# Editing a nanobody against the PTS HPr component

The target is the PTS HPr component phosphorylation site from Anaerobium acetethylicum.

Target sequence: MHKIPVFLSDKEAVSKFVDIIKKFEYHCDLCCGNYAVDAKSLVGVAPLRGAPNLELIIHSEKPDKLIQSIEQYCC

Starting nanobody, numbered sequentially along the chain: EVQLVESGGGLVQPGGSLRLSCAASGRTEGIYVSGWFRQAPGKGRELVASILTSDGRTYYPDSVEGRFTISRDNAKRMVYLQMNSLRAEDTAVYYCAASKNSSRSSEQQYWGQGTQVTVSS

The two are predicted to dock like this:
């Protein structure tokens, strides 16, 4: 399990982020405070545009390719 | 296990308004997000609004922002879509959707049957 702080600044960032996460087979959660959404779910991730303190939870022992793919959204 | 039923669609003139309703029944515990999608003829299904149950954050794409408003009535287990300033390009079948949290796998997503909205003079 790997935690990466992220920020999704606009609606295009939301869409691209979700599309990137969907390319990986392992499960990912996007946490906002004390709740989480499925990071592969556009309907759940979209309302988190502009939210502070988001953390992507990567349920994989080998997250390197995913982390590299989302580097522009990392804080 | 969760059944979603839309209502309120119909024929309306450009500039008009409609309010769609989505009633949820069955085992609705655990629904963390509700939303509305639409599908115009010859096009794919497009997200037009969503709302998180936890803090009420909303999303709208630019095509509808300022014109559409999603809301919830928790006591009635209802989700609404208020559509104002309707345009011909808003013509589509509108689907209510809801998702349950699945902590170890893909979320469970539920869909209604769809309700037709036609904007024409």
């Amino acid at each position: 399990m790997h935690k990466i702080p992220v920020f999704l600044s606009d609606k295009e960032a939301v869409s691209k982020f979700v599309d990137i996460i969907k390319k990986f087979e392992y499960h990912c959660d996007l946490c906002c405070g004390n709740y989480a959404v499925d990071a592969k779910s556009l309907v759940g991730v979209a309302p988190l545009r502009g939210a502070p303190n988001l953390e992507l939870i990567i349920h994989s022992e080998k997250p390197d390719k995913l982390i590299q793919s989302i580097e522009q959204y990392c804080c | 296990e969760v059944q979603l039923v839309e209502s309120g669609g119909g024929l309306v003139q450009p500039g008009g308004s409609l309010r769609l309703s989505c009633a949820a029944s069955g085992r609705t515990e655990g629904i963390y997000v509700s939303g509305w999608f639409r599908q115009a003829p010859g096009k794919g299904r497009e997200l037009v609004a969503s709302i998180l149950t936890s803090d009420g954050r909303t999303y709208y794409p630019d095509s509808v922002e300022g014109r559409f408003t999603i809301s919830r009535d928790n006591a009635k287990r209802m989700v609404y879509l208020q559509m104002n300033s309707l345009r011909a390009e808003d013509t589509a079948v509108y689907y209510c959707a809801a998702s349950k949290n699945s902590s170890r796998s893909s979320e469970q997503q539920y869909w209604g049957q769809g309700t037709q909205v036609t904007v024409s003079s």

Every structure and outcome here is computed, and none is measured.

## Round 1: G35V+S103Q

After G35V+S103Q, predicted affinity is far lower than for the starting design, which remains the reference, the best design so far. Binder G35 in CDR1 only grazes target V43, and binder S103 in CDR3 lies at the edge of target H27 and D29. The variant cannot be placed reliably, so its contacts offer no explanation.

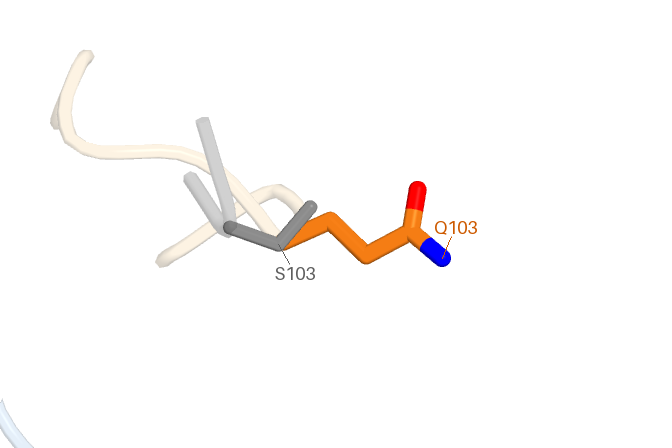
S103Q overlaid on the reference pose, with the old side chain gray and the new one orange; target residues, otherwise blue, are too distant to be drawn. Dashes in these pictures mark polar contacts in a single prediction; the discussion ignores those that don't recur across predictions.

## Round 2: D55W+S103N+R104H

When D55W+S103N+R104H is introduced into the reference, predicted binding improves. In CDR2, binder D55 rests against target Y35 and hydrogen-bonds to it. Tryptophan gives up that bond but covers target C32, Y35 and L48, a largely nonpolar patch that plausibly suits an indole better than a carboxylate.

The backbone of binder N103 gains a hydrogen bond to target H27, while binder position 104 stays marginal. Binder S54 slips off target Y35, the backbone of binder Y32 bonds to that tyrosine, and binder R57 bonds to the target backbone at P47 and R49. No edit can be credited alone, and all three enter the reference.

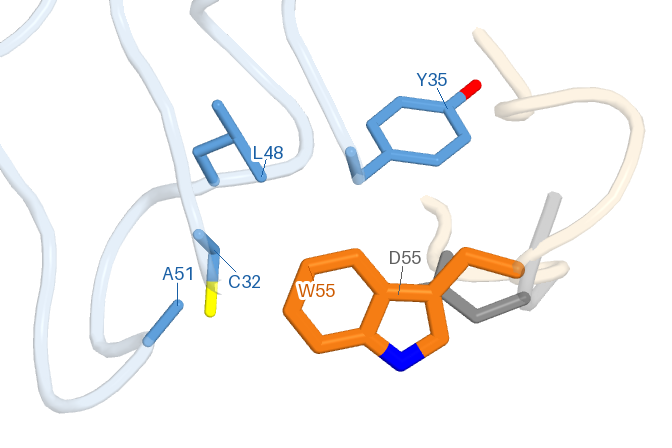
D55W with target C32, Y35, L48 and A51.

## Round 3: L52I+S54A+S102F

The binder is changed by L52I+S54A+S102F, and what follows is a large impairment in predicted binding. Binder L52 in CDR2 spans target Y35, P47 and L48, whereas isoleucine reaches only P47. Binder A54 settles against target Y35, but binder F102, replacing a peripheral serine, finds no lasting partner. The backbone bond from binder Y32 also disappears. Isoleucine branches nearer the backbone and may fill this site less well. The reference stands.

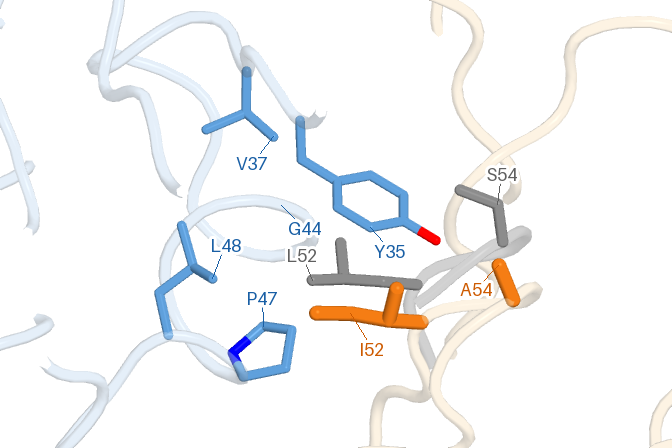
L52I+S54A with target Y35, V37, G44, P47 and L48.

## Round 4: L52F+E107L

For the L52F+E107L variant, the computed verdict is an improved binder. Binder F52 keeps target P47 and L48 and trades Y35 for V37, placing a flat ring among aliphatic side chains. In CDR3, binder E107 hydrogen-bonds to target S41 and, through its backbone, to target D38, but it also holds a negative charge near that aspartate. Leucine loses the bonds and lies against both residues without the repulsion.

Binder Q109 now bonds to target S41 and binder S50 meets target P47, while binder Y32 loses its backbone bond. Better nonpolar fit, charge relief or both could account for the gain. This variant becomes the reference.

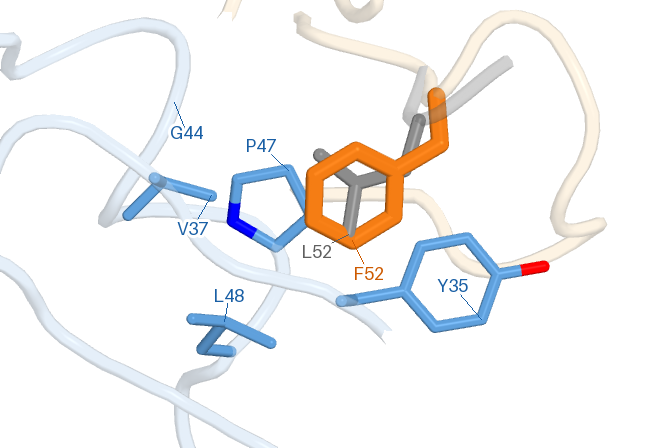
L52F with target Y35, V37, G44, P47 and L48.

## Round 5: F52W+L107Y

Grafting F52W+L107Y onto the reference greatly loosens its predicted grip on the target. Binder W52 retains the phenylalanine's partners, adds target Y35 and hydrogen-bonds to the backbone of target G44. Binder Y107 leaves target S41, lies against target H27, V37 and D38, and bonds to target D29. These richer contacts do not explain the loss, though one or both rings may be too bulky. Neither edit is kept.

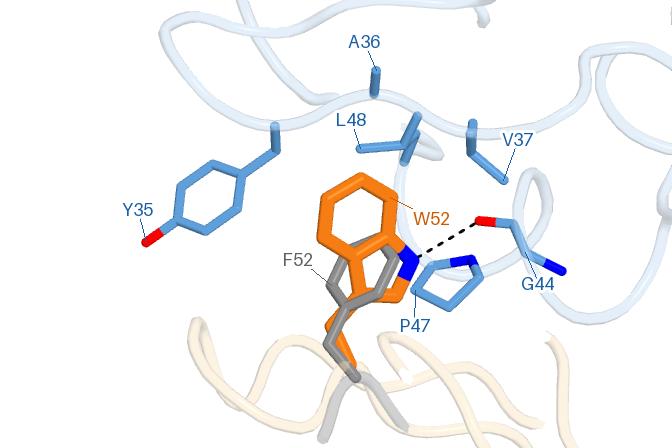
F52W with target Y35, A36, V37, G44, P47 and L48.

## Round 6: F52L+W55G+S99G

Variant F52L+W55G+S99G is predicted to be a severely compromised binder. Leucine at binder position 52 meets target Y35 and P47 but misses V37 and L48. Glycine at binder position 55 abandons the target C32, Y35 and L48 patch, and S99G removes a faint contact with target S41 and V43. Stripping nonpolar surface from CDR2 is the likely cost. The reference is unchanged.

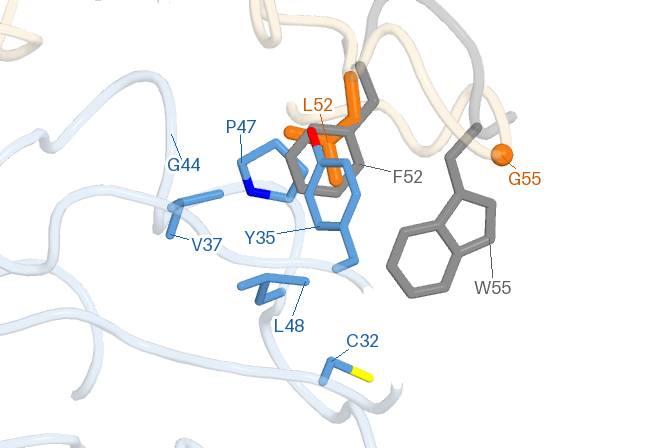
F52L+W55G with target C32, Y35, V37, G44, P47 and L48.

## Round 7: Y59Q+S106H

After Y59Q+S106H, computed affinity is much lower. Binder Y59 in CDR2 lies across target K11, A46 and P47, while binder S106 only brushes target D38. The variant has no dependable binding geometry. Flexible, polar glutamine may be a poor substitute for a ring against proline, but the histidine could also contribute. Both edits are dropped.

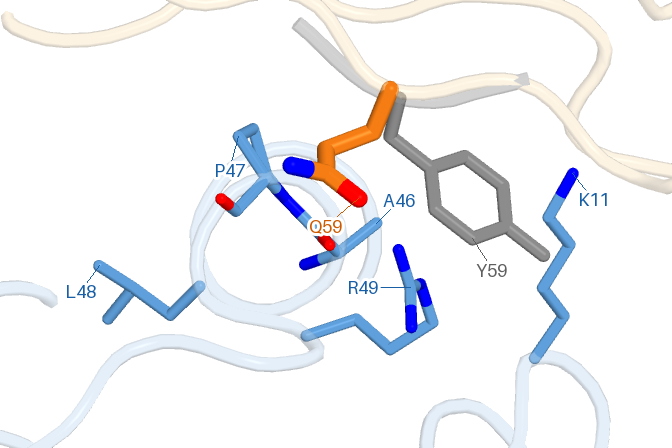
Y59Q overlaid on the reference pose, with target K11, A46, P47, L48 and R49.

## Round 8: F52L+R57T+L107F

When F52L+R57T+L107F is introduced, modelled binding weakens sharply. Binder R57 in CDR2 stretches along target P47 and A51 and hydrogen-bonds to the backbone of target P47 and R49. The shorter threonine keeps only the nonpolar contact with P47.

Binder L52 again misses target V37 and L48, binder W55 also loses target L48, and binder F107 exchanges target S41 for V37. Renewed contacts from binder Y32 and S54 to target Y35 apparently cannot offset the thinner coverage around target L48. The reference stays.

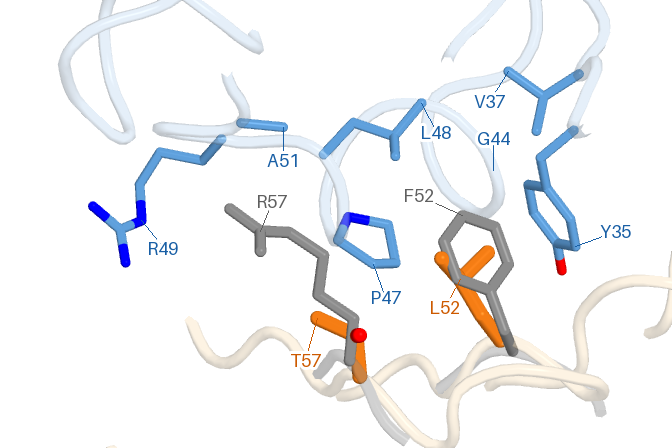
F52L+R57T with target Y35, V37, G44, P47, L48, R49 and A51.

## Round 9: S54L+S99G+S106A

The binder is changed by S54L+S99G+S106A, and severe impairment of binding is predicted. These serines are all peripheral: binder S54 is near target Y35, binder S99 near target S41 and V43, and binder S106 near target D38. Such light contacts do not explain the result, and the variant's placement is uncertain. The serines are retained.

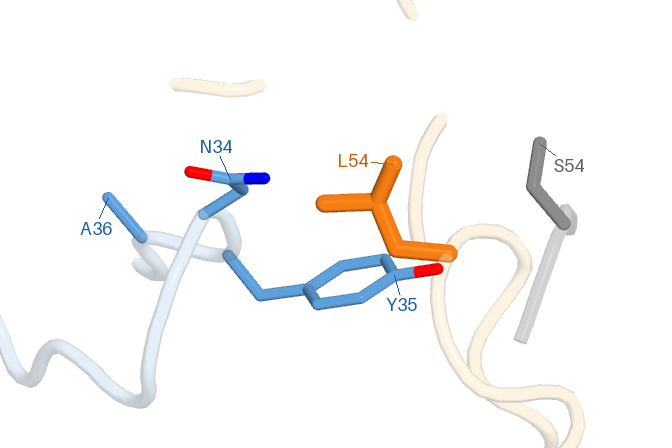
S54L overlaid on the reference pose, with target N34, Y35 and A36.

## Round 10: Y59L+H104S

For the Y59L+H104S variant, the predicted verdict is a heavily impaired binder. The edits remove the binder's ring over target K11, A46 and P47 and replace binder H104, whose backbone bonds to target H27 in the reference. No trustworthy complex emerges. Together with round 7, this suggests that binder position 59 prefers tyrosine to either a polar or an aliphatic chain, although neither round isolates it. The edits are discarded.

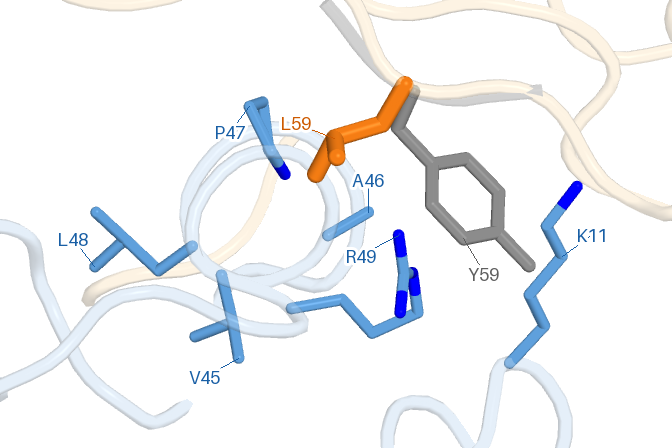
Y59L overlaid on the reference pose, with target K11, V45, A46, P47, L48 and R49.

## Round 11: V33F+F52I+N101A

Grafting V33F+F52I+N101A onto the reference is expected to loosen its grip greatly. Binder V33 in CDR1 sits against target V43 and G44, binder F52 covers target V37, P47 and L48, and binder N101 skims target A36. The new contacts cannot be assigned. Phenylalanine may crowd the target helix at G44, and isoleucine may fit poorly, as suspected in round 3. The reference holds.

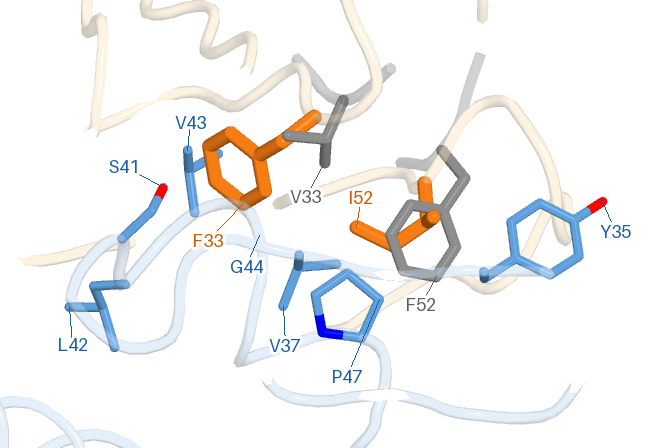
V33F+F52I overlaid on the reference pose, with target Y35, V37, S41, L42, V43, G44 and P47.

## Round 12: W55I+S102Y+H104Q

Variant W55I+S102Y+H104Q is modelled as a badly compromised binder. It lacks the indole covering target C32, Y35 and L48, and alters the binder's CDR3 beside target H27 and D29. Isoleucine may be too small for the tryptophan's patch, but without a credible structure this remains a guess. Nothing is carried forward.

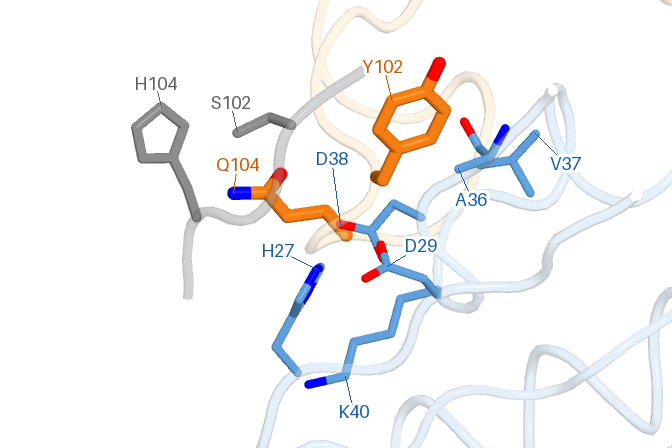
S102Y+H104Q overlaid on the reference pose, with target H27, D29, A36, V37, D38 and K40.

## Round 13: S34G+R57F

After S34G+R57F, expected affinity is far lower. Binder S34 makes only glancing contact with target V43, whereas binder R57 bonds to the target backbone at P47 and R49. The variant's position is unresolved, but a phenyl ring cannot donate such hydrogen bonds, and glycine might also loosen CDR1. The reference is kept.

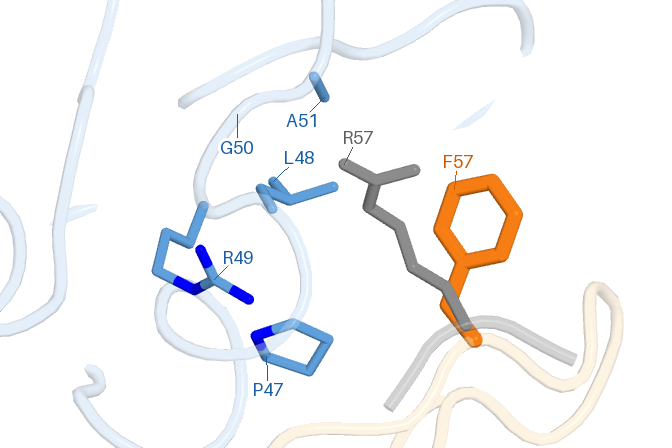
R57F with target P47, L48, R49, G50 and A51.

## Round 14: S50G+Q109H

When S50G+Q109H is introduced, predicted binding is greatly weakened. Binder S50 in CDR2 nestles against target V43 and P47 and hydrogen-bonds to the V43 backbone. Glycine leaves just a trace of contact with P47. At binder position 109, histidine bonds to and rests on target D38, giving up glutamine's bond to target S41.

Binder L107 also loses target S41, and binder R57 no longer lies against target P47. Losing these small polar anchors plausibly unsettles their neighbours. Both edits are set aside.

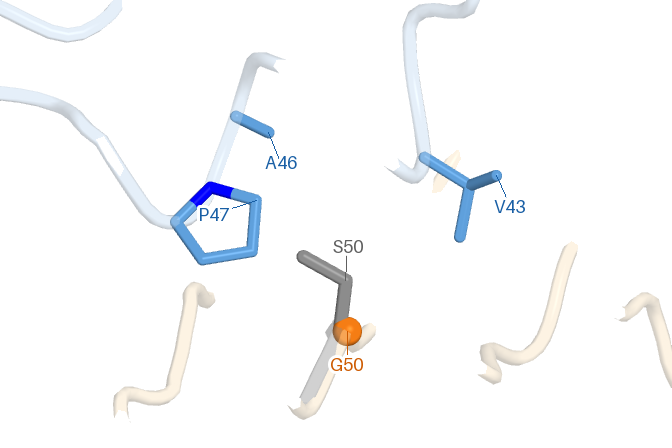
S50G with target V43, A46 and P47.

## Round 15: S34L+R57Q

The binder is changed by S34L+R57Q, and a large loss in computed binding follows. No reliable arrangement of the complex is found. Glutamine can donate hydrogen bonds, but it is shorter than binder R57 and uncharged, so it may serve the target backbone at P47 and R49 less well. Added bulk at binder position 34, near target V43, is another possible cause. The reference is unchanged.

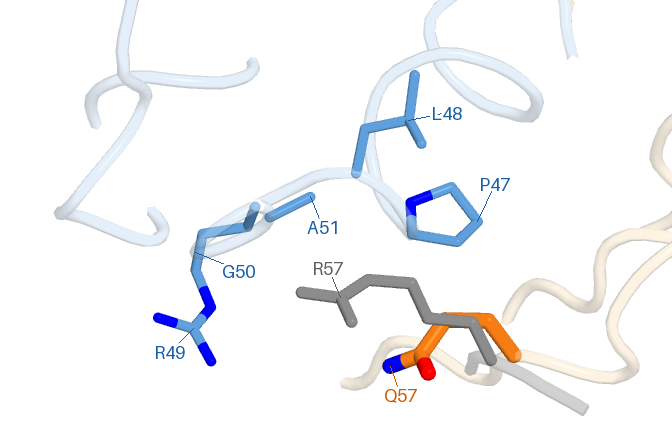
R57Q overlaid on the reference pose, with target P47, L48, R49, G50 and A51.

## Round 16: N101T+N103S

For the N101T+N103S variant, the computed verdict is a roughly equivalent binder. Binder N101 hardly reaches target A36, binder N103 has no persistent partner in this reference, and neither replacement engages the target. Both CDR3 positions seem to tolerate these small polar swaps, so the asparagine acquired in round 2 appears dispensable here. The reference stays as it is.

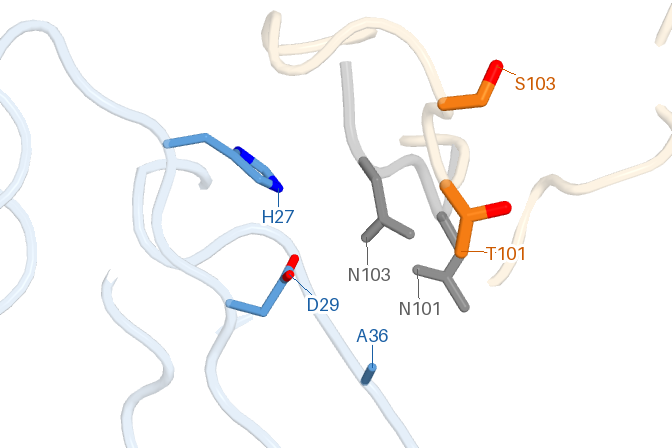
N101T+N103S with target H27, D29 and A36.

## Round 17: Y32Q+S50Y+Q109E

Grafting Y32Q+S50Y+Q109E onto the reference sharply loosens its modelled grip. The binder shifts on the target. Its residue 32 moves from target V37 to Y35, and its residue 109 loses the bond to target S41. Binder Y50 still bonds to the backbone of target V43 and meets target P47, but no longer nestles against the valine.

Binder V33 and F37 also lose target V43, and V33 leaves target G44, while CDR2 gains contacts with target Y35 and A51. The large tyrosine may wedge the binder away from V43, though the other edits could share the blame. The variant is not kept.

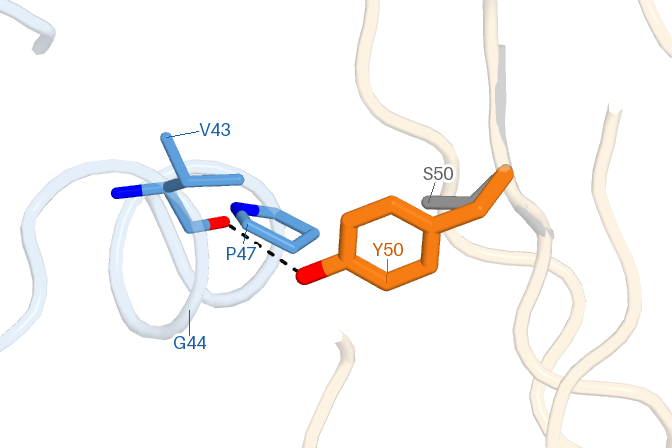
S50Y with the reference binder overlaid on the new pose, showing target V43, G44 and P47.

## The resulting design

The best design overall is the round 4 variant, carrying L52F+D55W+S103N+R104H+E107L. It is predicted to bind better than the start, with moderate confidence in the modelled interface.

Final sequence: EVQLVESGGGLVQPGGSLRLSCAASGRTEGIYVSGWFRQAPGKGRELVASIFTSWGRTYYPDSVEGRFTISRDNAKRMVYLQMNSLRAEDTAVYYCAASKNSNHSSLQQYWGQGTQVTVSS

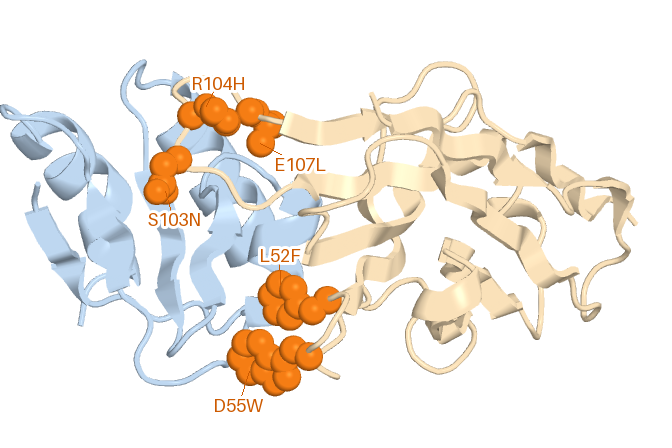
The whole final complex, with the target pale blue, the binder pale orange and side chains that differ from the start as orange spheres.

## What this target wants from a binder

The predictions favor nonpolar coverage of the target's helical surface from L42 to L48 and its strand residues C32, Y35 and V37. The binder's CDR2 supplies much of this through phenylalanine at 52, tryptophan at 55 and tyrosine at 59. It also engages the target backbone, with a small hydrogen-bonding serine at 50 and a long, positively charged arginine at 57.

Around this core, binder V33, F37 and L47 enclose target V43, and binder D62 and E65 form salt bridges with target K11, although the framework positions are untested. Beside target D38 and S41, the favored binder residues are an uncharged leucine at 107 and a hydrogen-bonding glutamine at 109.

The predictions disfavor binder variants that shrink positions 55 or 59, replace R57, put isoleucine or tryptophan at 52, strip the side chain from 50, or add aromatic bulk at 33, 50 or 107. Even lightly contacting serines are not necessarily free to change, and only the conservative swaps at 101 and 103 appear neutral. Because every round combines edits, each single-position preference is an inference.